Substitutions in a minibinder against a bacterial PAS domain

A lone tryptophan sat next to the end of the target chain, offering a broad aromatic surface beside a run of valine-rich strands. The target was a PAS domain-containing protein from Eubacteriales, possibly a single domain of it, and its partner was a minibinder of 64 residues. All structures and changes in binding described here were predicted, and none was measured.

Target sequence: MVNARGCITALNRAAELILGGAATALTGRPIQEVAPGSGLPEVLETGQLQTSRRVVINGKHLVSNLSPVTHDGRVVGAVAVRPVPWL

Starting binder, the first parent sequence: SPNLKVDPSLVKGTDPEFVRLALERLARDFAAQVRAAGVKLSPEELQRRFNRMVKDGEPLIVKQ

Here is the predicted structure of the unmutated complex.
């Protein structure tokens, strides 16, 4: 999860493994510094949901669903989650 | 889904108000995806699977 400035605000365990660091070490850092290729900055700029986007993070090829977080009609952040395999 | 509850403590973060907004977005997206796929789940099963996705998430690695 990243805020409107593109800074990491929260991670689950899967994200810690992919990014290679603990949430306590990574929160507050710009996503472009930690994972340049995540696609989250694009969602912040466009406000558009992206489903099944192929991304490369730390040399790992992943598929992600990327969603804007809005409040009062404004994009205040973005979130990435892995596609649910049984869907 | 209006019935999915969000729990910011399932993720490791520093801004619980923002985490709540993000989880509410994910809950709407997840419920919409389940509905579009035609998958029928009880409210309890839907909640359980949502919480698992948020807390642990299954990484998919696509090799090129």
């Amino acid at each position: 999860m990243v805020n409107a400035r593109g800074c990491i605000t929260a991670l689950n365990r899967a994200a810690e493994l992919i990014l290679g660091g603990a949430a306590t070490a990574l929160t507050g850092r710009p996503i472009q510094e930690v994972a340049p290729g995540s696609g989250l900055p694009e969602v912040l700029e466009t406000g558009q949901l992206q489903t099944s986007r192929r991304v490369v993070i730390n040399g790992k090829h992943l598929v992600s669903n990327l969603s804007p977080v809005t409040h009062d009609g404004r994009v205040v952040g973005a979130v990435a989650v892995r596609p649910v395999p049984w869907l | 889904s209006p019935n999915l509850k969000v729990d910011p403590s399932l993720v490791k973060g520093t801004d619980p108000e923002f985490v709540r907004l993000a989880l509410e977005r994910l809950a709407r997206d997840f419920a919409a995806q389940v509905r579009a796929a035609g998958v029928k789940l009880s409210p309890e099963e839907l909640q359980r699977r949502f919480n698992r996705m948020v807390k642990d998430g299954e990484p998919l690695i696509v090799k090129q």

In the starting model, the binder's first helix lay across the target's strands, and binder residues F30, V34, L41 and R49 gathered around the tryptophan, W86. An early loop of the binder made backbone hydrogen bonds with target T9 and L11.

Per the model, R25Q probably did not alter affinity for the target. In the binder's first helix, R25 had rested against target S67 and P68 and donated a hydrogen bond to the P68 backbone. Glutamine gave up that bond but stayed against P68 and reached target V69, suggesting that neither the bond nor the positive charge was essential. The parent sequence was retained.

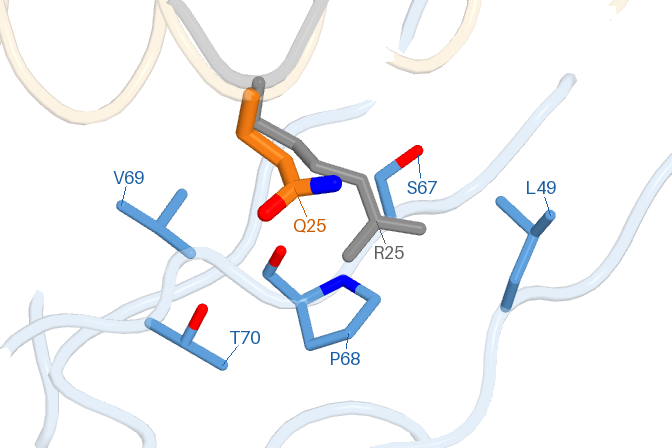
R25Q beside target S67, P68 and V69, with the old side chain in gray, the new one in orange and target residues in blue. Throughout, dashed lines are the polar contacts of just the one model drawn; a bond that most other predictions lack is treated as absent in the text.

I judged L21P/E58D a heavy loser for predicted binding, and it was discarded. Binder L21 had leaned on target H71, while the loop residue E58 had only grazed target R82. The variant could not be placed reliably on the target, so there were no new contacts to compare. Proline lacks the amide hydrogen that a helix relies on and may have disrupted the first helix, although its effect was not separated from that of E58D.

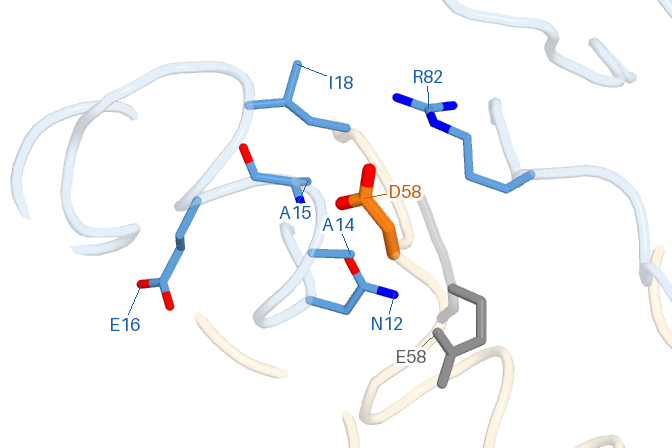
E58D laid onto the parent's pose, near target A14, I18 and R82.

Applied to the parent sequence, R49E/V62P was about binding-neutral in the prediction and was not carried forward. Position 49, in the binder's second helix, lay against target W86 with either charge, perhaps through the methylene groups that both side chains offer. Binder V62 had no consistent partner, and proline there only brushed target I18. The binder also shifted, bringing its F18 to target M1, A22 to target V69 and V39 to target W86.

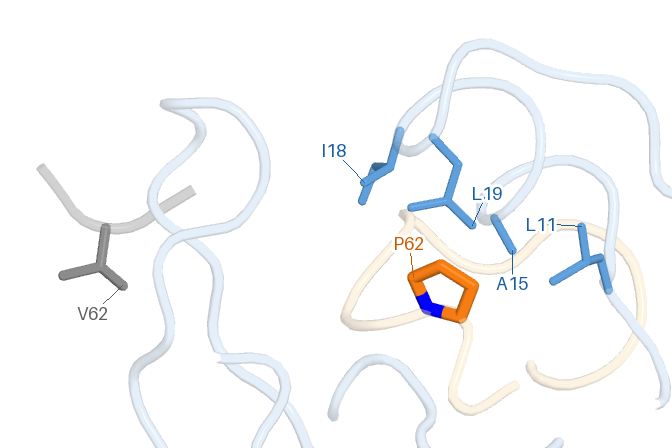
V62P near target A15, I18 and L19, with the old binder laid onto the new pose.

Carrying A22L, the binder was expected to attach much less firmly, and the parent sequence stood. A22, in the first helix, had touched target M1. Leucine kept that contact and extended to target V79. Elsewhere, binder V34 lost target L87, while binder P59 met target A14 and I18. The added contacts brought no net benefit, possibly because the larger side chain kept the helix from seating closely.

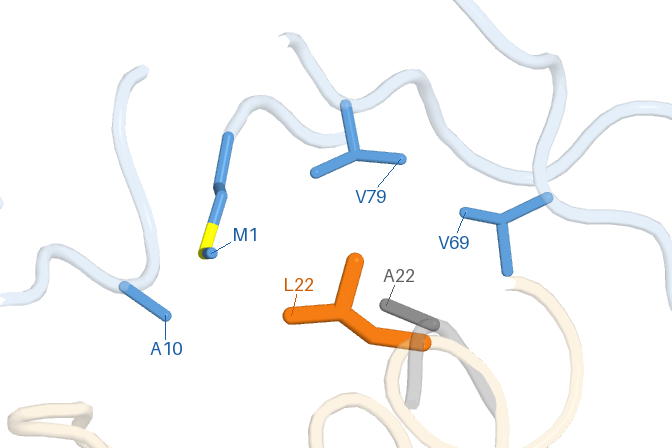
A22L among target M1, A10, V69 and V79.

The D15L/F18Q variant was predicted to lose a great deal of affinity and was set aside. The binder's loop residue D15 had made only glancing contact with target T9, but F18, in the first helix, had nestled among target V2, T9, V69, V76 and G77. No dependable arrangement emerged for the variant. A flexible amide may have been a poor replacement for a ring on this largely nonpolar patch, but the loss of the aspartate could also have been responsible.

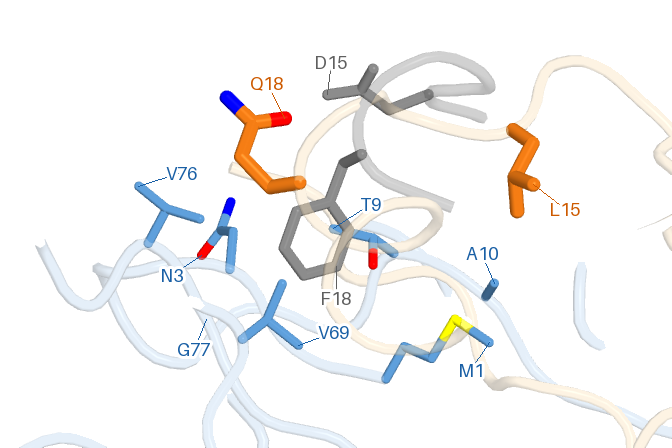
D15L/F18Q laid onto the parent's pose, near target T9, V69, V76 and G77.

What R25A produced in the model was weaker binding, so it was not kept. Alanine scarcely reached target P68 and lost both the hydrogen bond and the contact with target S67. Glutamine had lost those two as well without penalty, so the likelier requirement at binder position 25 was a side chain long enough to lie against P68.

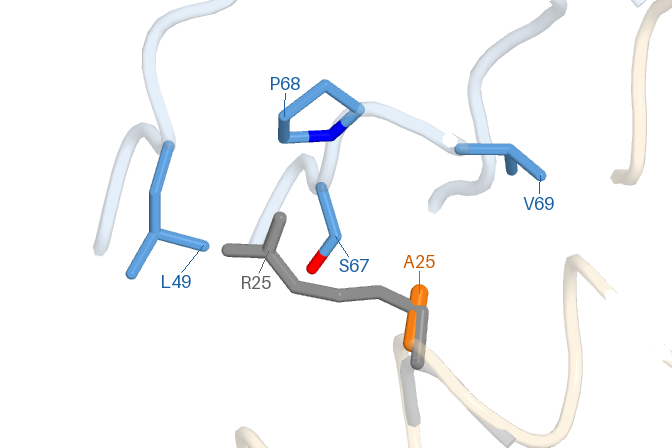
R25A opposite target S67, P68 and V69.

According to the model, F18H probably left affinity unchanged. Histidine remained against target T9 and V76, exchanged target V2, V69 and G77 for N3, and formed hydrogen bonds to T9 and the V76 backbone. These polar interactions plausibly made up for the lost nonpolar contact. The parent sequence kept its phenylalanine.

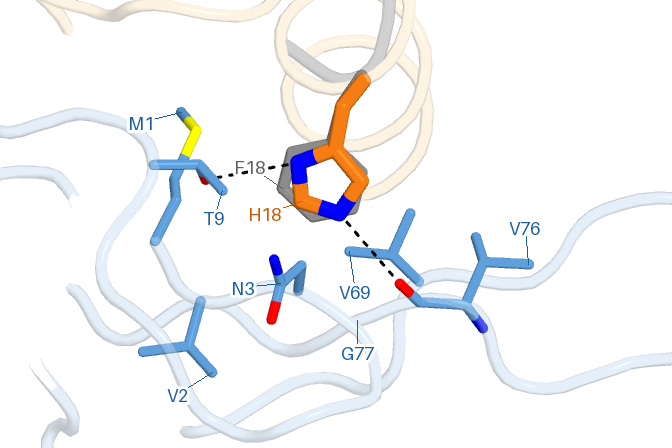
F18H among target N3, T9, V69 and V76.

I counted L21I a loser for predicted binding, and leucine stayed. The side chain at binder position 21 moved from target H71 to V69, and binder A22 also met V69. Isoleucine branches next to the backbone and suits a helix less well than leucine, so shape or helix stability may have mattered more here than hydrophobicity. That reading was also consistent with the variant containing proline at this position.

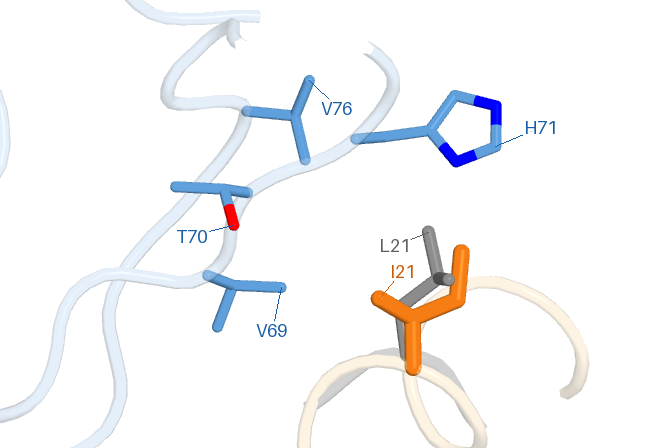
L21I near target V69, T70 and H71.

Introduced into the parent sequence, K12R/F18L was computed to be roughly neutral for binding and was not adopted. In the binder's early loop, arginine preserved lysine's salt bridge to target E16, its contact with target A23 and its backbone hydrogen bond with target L11. Leucine at position 18 covered target N3, T9 and V76 as the binder shifted. Each substitution retained the general chemistry of the original, which may explain the tolerance.

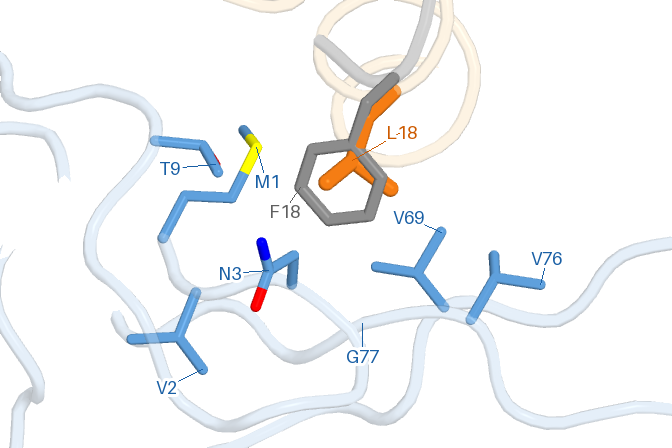
F18L beside target N3, T9 and V76.

With D56L, the binder was predicted to attach about as firmly as before. Aspartate and leucine alike, at the end of the binder's second helix, only skimmed target N12 and A14. Removing the charge apparently achieved little by itself, and the parent sequence was unchanged.

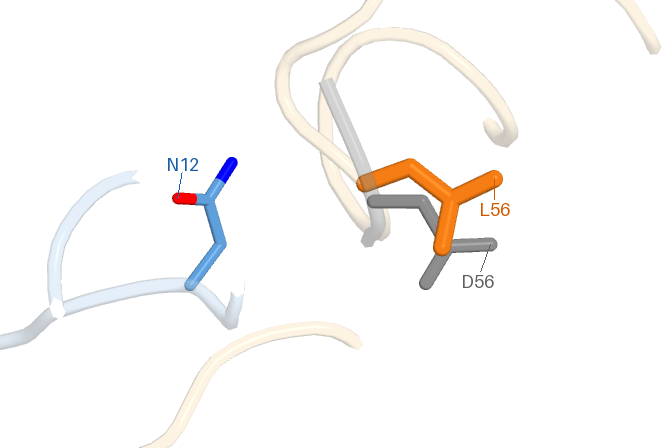
D56L near target N12.

The A22Q variant was expected to lose affinity and was dropped. Where alanine had touched only target M1, glutamine also reached target V69 and V79 and formed hydrogen bonds to target T9 and the V2 backbone. However, binder T14 lost its backbone bond with T9, and binder F18 lost target V69 and G77. As with leucine, a larger residue at position 22 seemed to gain contacts at the expense of the fit elsewhere.

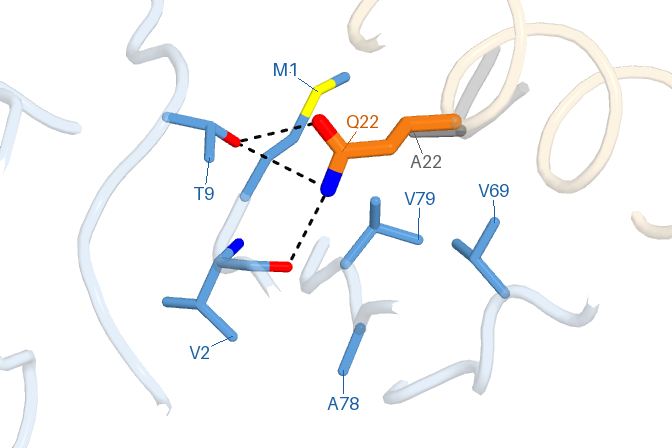
A22Q among target M1, V2, T9, V69 and V79.

What D56W produced was much tighter predicted binding, and this variant became the parent sequence. The tryptophan's own contacts did not explain the gain, since it only grazed target N12, much as aspartate had. The differences lay elsewhere: binder G57 formed a backbone hydrogen bond with target R82, binder E58 settled against target A14, and binder L21 met target V69, while binder F18 left target G77. The bulky ring may have steered the following loop toward the target in a way that leucine could not.

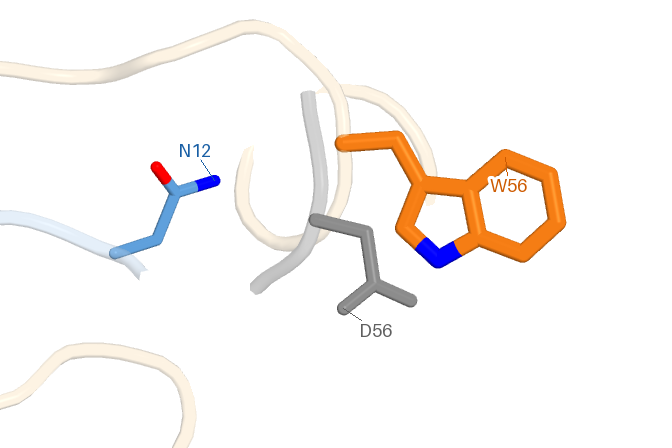
D56W near target N12.

Per the model, K12Y/F18L probably lowered affinity relative to the new parent sequence, which was retained. Tyrosine kept the backbone bond with target L11 and lay against target A23, T24 and T27, but forfeited the salt bridge to target E16. Leucine traded target V69 for M1 and N3, and the binder shifted, separating its M53 from target V84. Because F18L had been tolerated alongside K12R, the lost charge was a reasonable suspect, although that comparison involved a different parent.

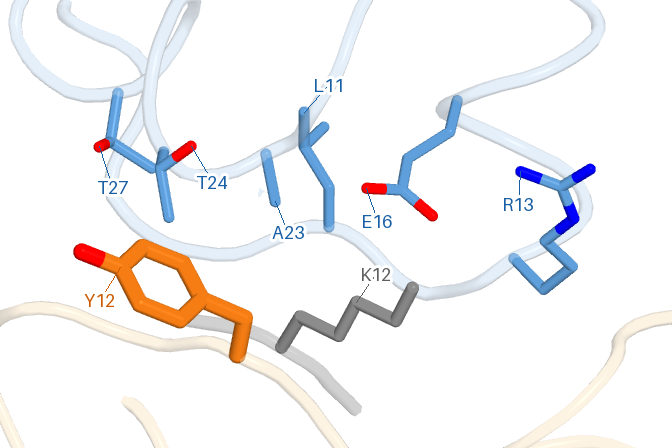
K12Y beside target L11, E16, A23, T24 and T27.

I rated E58F/P59S a winner for predicted binding, and both substitutions joined D56W in the parent sequence. Binder E58 had touched target A14 and I18 and formed a salt bridge with target R82. Phenylalanine instead occupied a nonpolar patch of target A15, I18, I57 and L62, and its backbone bonded to R82 as the bond from binder G57 disappeared. Binder P59 had simply rested on target N12, whereas serine, with an amide hydrogen and a hydroxyl to offer, bonded to it through both backbone and side chain. Better burial, added hydrogen bonding or both could have accounted for the gain.

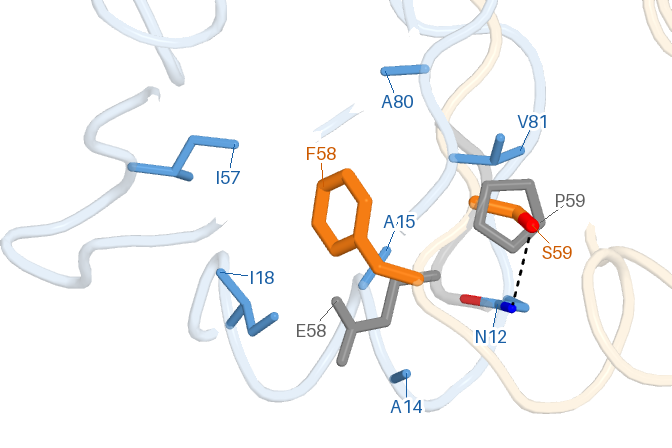
E58F/P59S among target N12, A15, I18 and I57.

Applied to this parent sequence, I61V was binding-neutral in the model and was not taken up. Both residues, in the binder's terminal strand, made backbone hydrogen bonds with target T9 and A10 and lay against target A10 and V79. Valine shares isoleucine's preference for strands, and the extra carbon appeared dispensable.

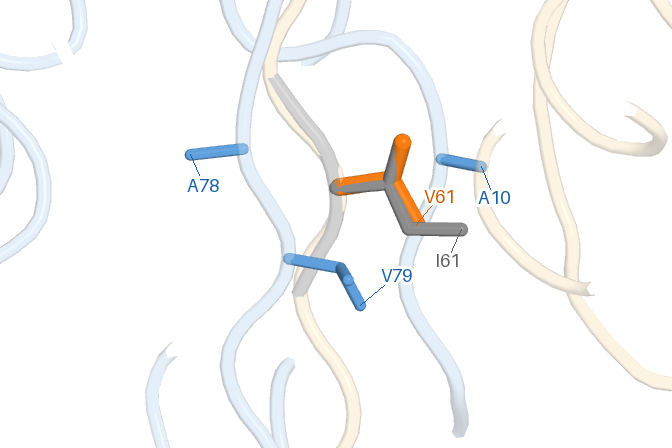
I61V beside target A10, A78 and V79.

Carrying F18Y/R25E, the binder was expected to attach with about equal firmness, so the parent sequence stood. Tyrosine kept phenylalanine's contacts with target V69 and V76 and added target T9. Glutamate lost arginine's hydrogen bond but lay along target P68 and V69, as glutamine had. This again suggested that reach mattered more than charge at binder position 25, though the two substitutions could have offset each other.

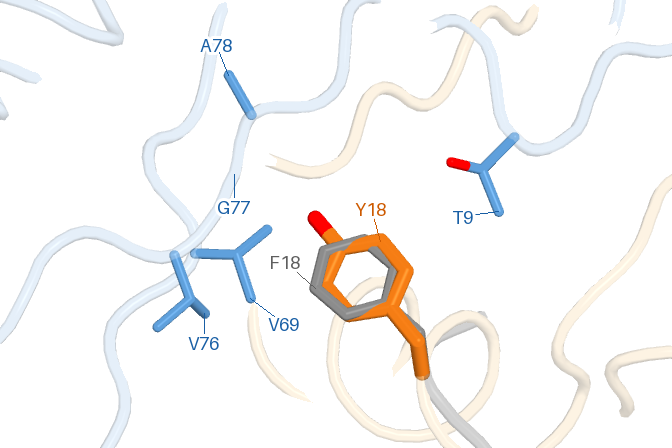
F18Y among target T9, V69 and V76.

The F30L variant was predicted to keep roughly the affinity of the parent sequence and did not replace it. F30, in the binder's first helix, had pressed against target W86, whereas leucine made only light contact with target V84, W86 and L87. The pairing of the two aromatic side chains seemed to contribute less than their size suggested.

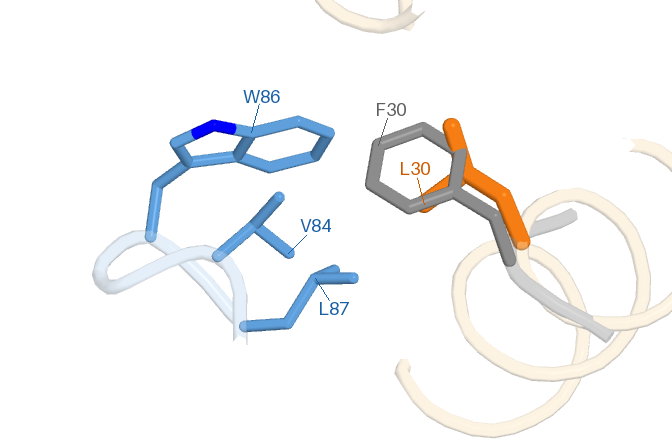
F30L near target V84, W86 and L87.

What Q33A produced was essentially unaltered binding in the model, and glutamine was kept. Alanine removed a hydrogen bond from the binder's first helix to target N65 and only brushed target W86. Such a bond may be worth little when water can satisfy the same groups.

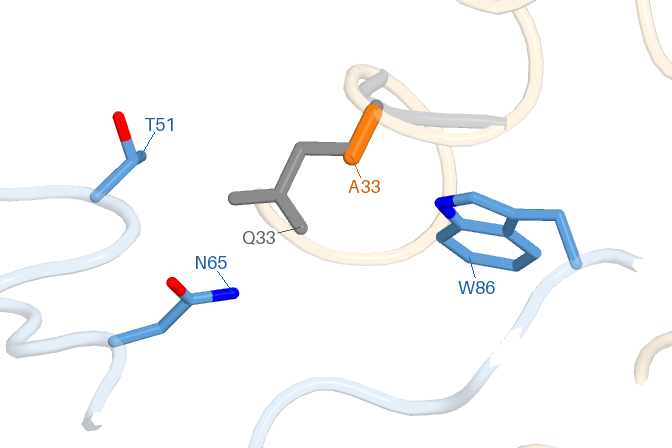
Q33A near target T51, N65 and W86.

The best design overall was therefore D56W/E58F/P59S, which had a confidently modelled interface and was predicted to bind far better than the starting binder.

Final sequence: SPNLKVDPSLVKGTDPEFVRLALERLARDFAAQVRAAGVKLSPEELQRRFNRMVKWGFSLIVKQ

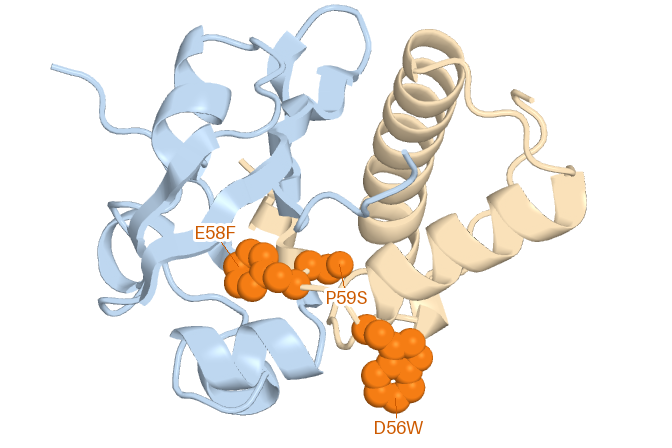
The whole final complex, with the target in pale blue, the binder in pale orange and the side chains of D56W/E58F/P59S as orange spheres.

Taken together, the predictions favored a binder whose second helix led into a closely seated loop and strand. In the binder, they favored tryptophan at 56, apparently for an indirect reason, and the combination of phenylalanine at 58, on the nonpolar patch around target I18, with serine at 59, bonded to target N12. Beyond these, binder residues 60 to 64 made backbone hydrogen bonds with the target strands bearing C7 to A10 and V76 to A80, while the binder's L60, I61 and V62 supplied nonpolar packing. Valine served equally well at 61, and proline at 62 had been tolerated only in a paired variant, before that position was steadily engaged.

Along the binder's first helix, the predictions favored a ring or leucine at 18 against target V76, leucine at 21, a small residue at 22 and a long side chain at 25 against target P68. A positive residue at binder position 12, facing target E16, appeared worth keeping, whereas the ring at 30 and the hydrogen bond from 33 could each be spared. The changes to avoid were enlargement at 22, isoleucine at 21 and alanine at 25, along with the pairs L21P/E58D, D15L/F18Q and K12Y/F18L.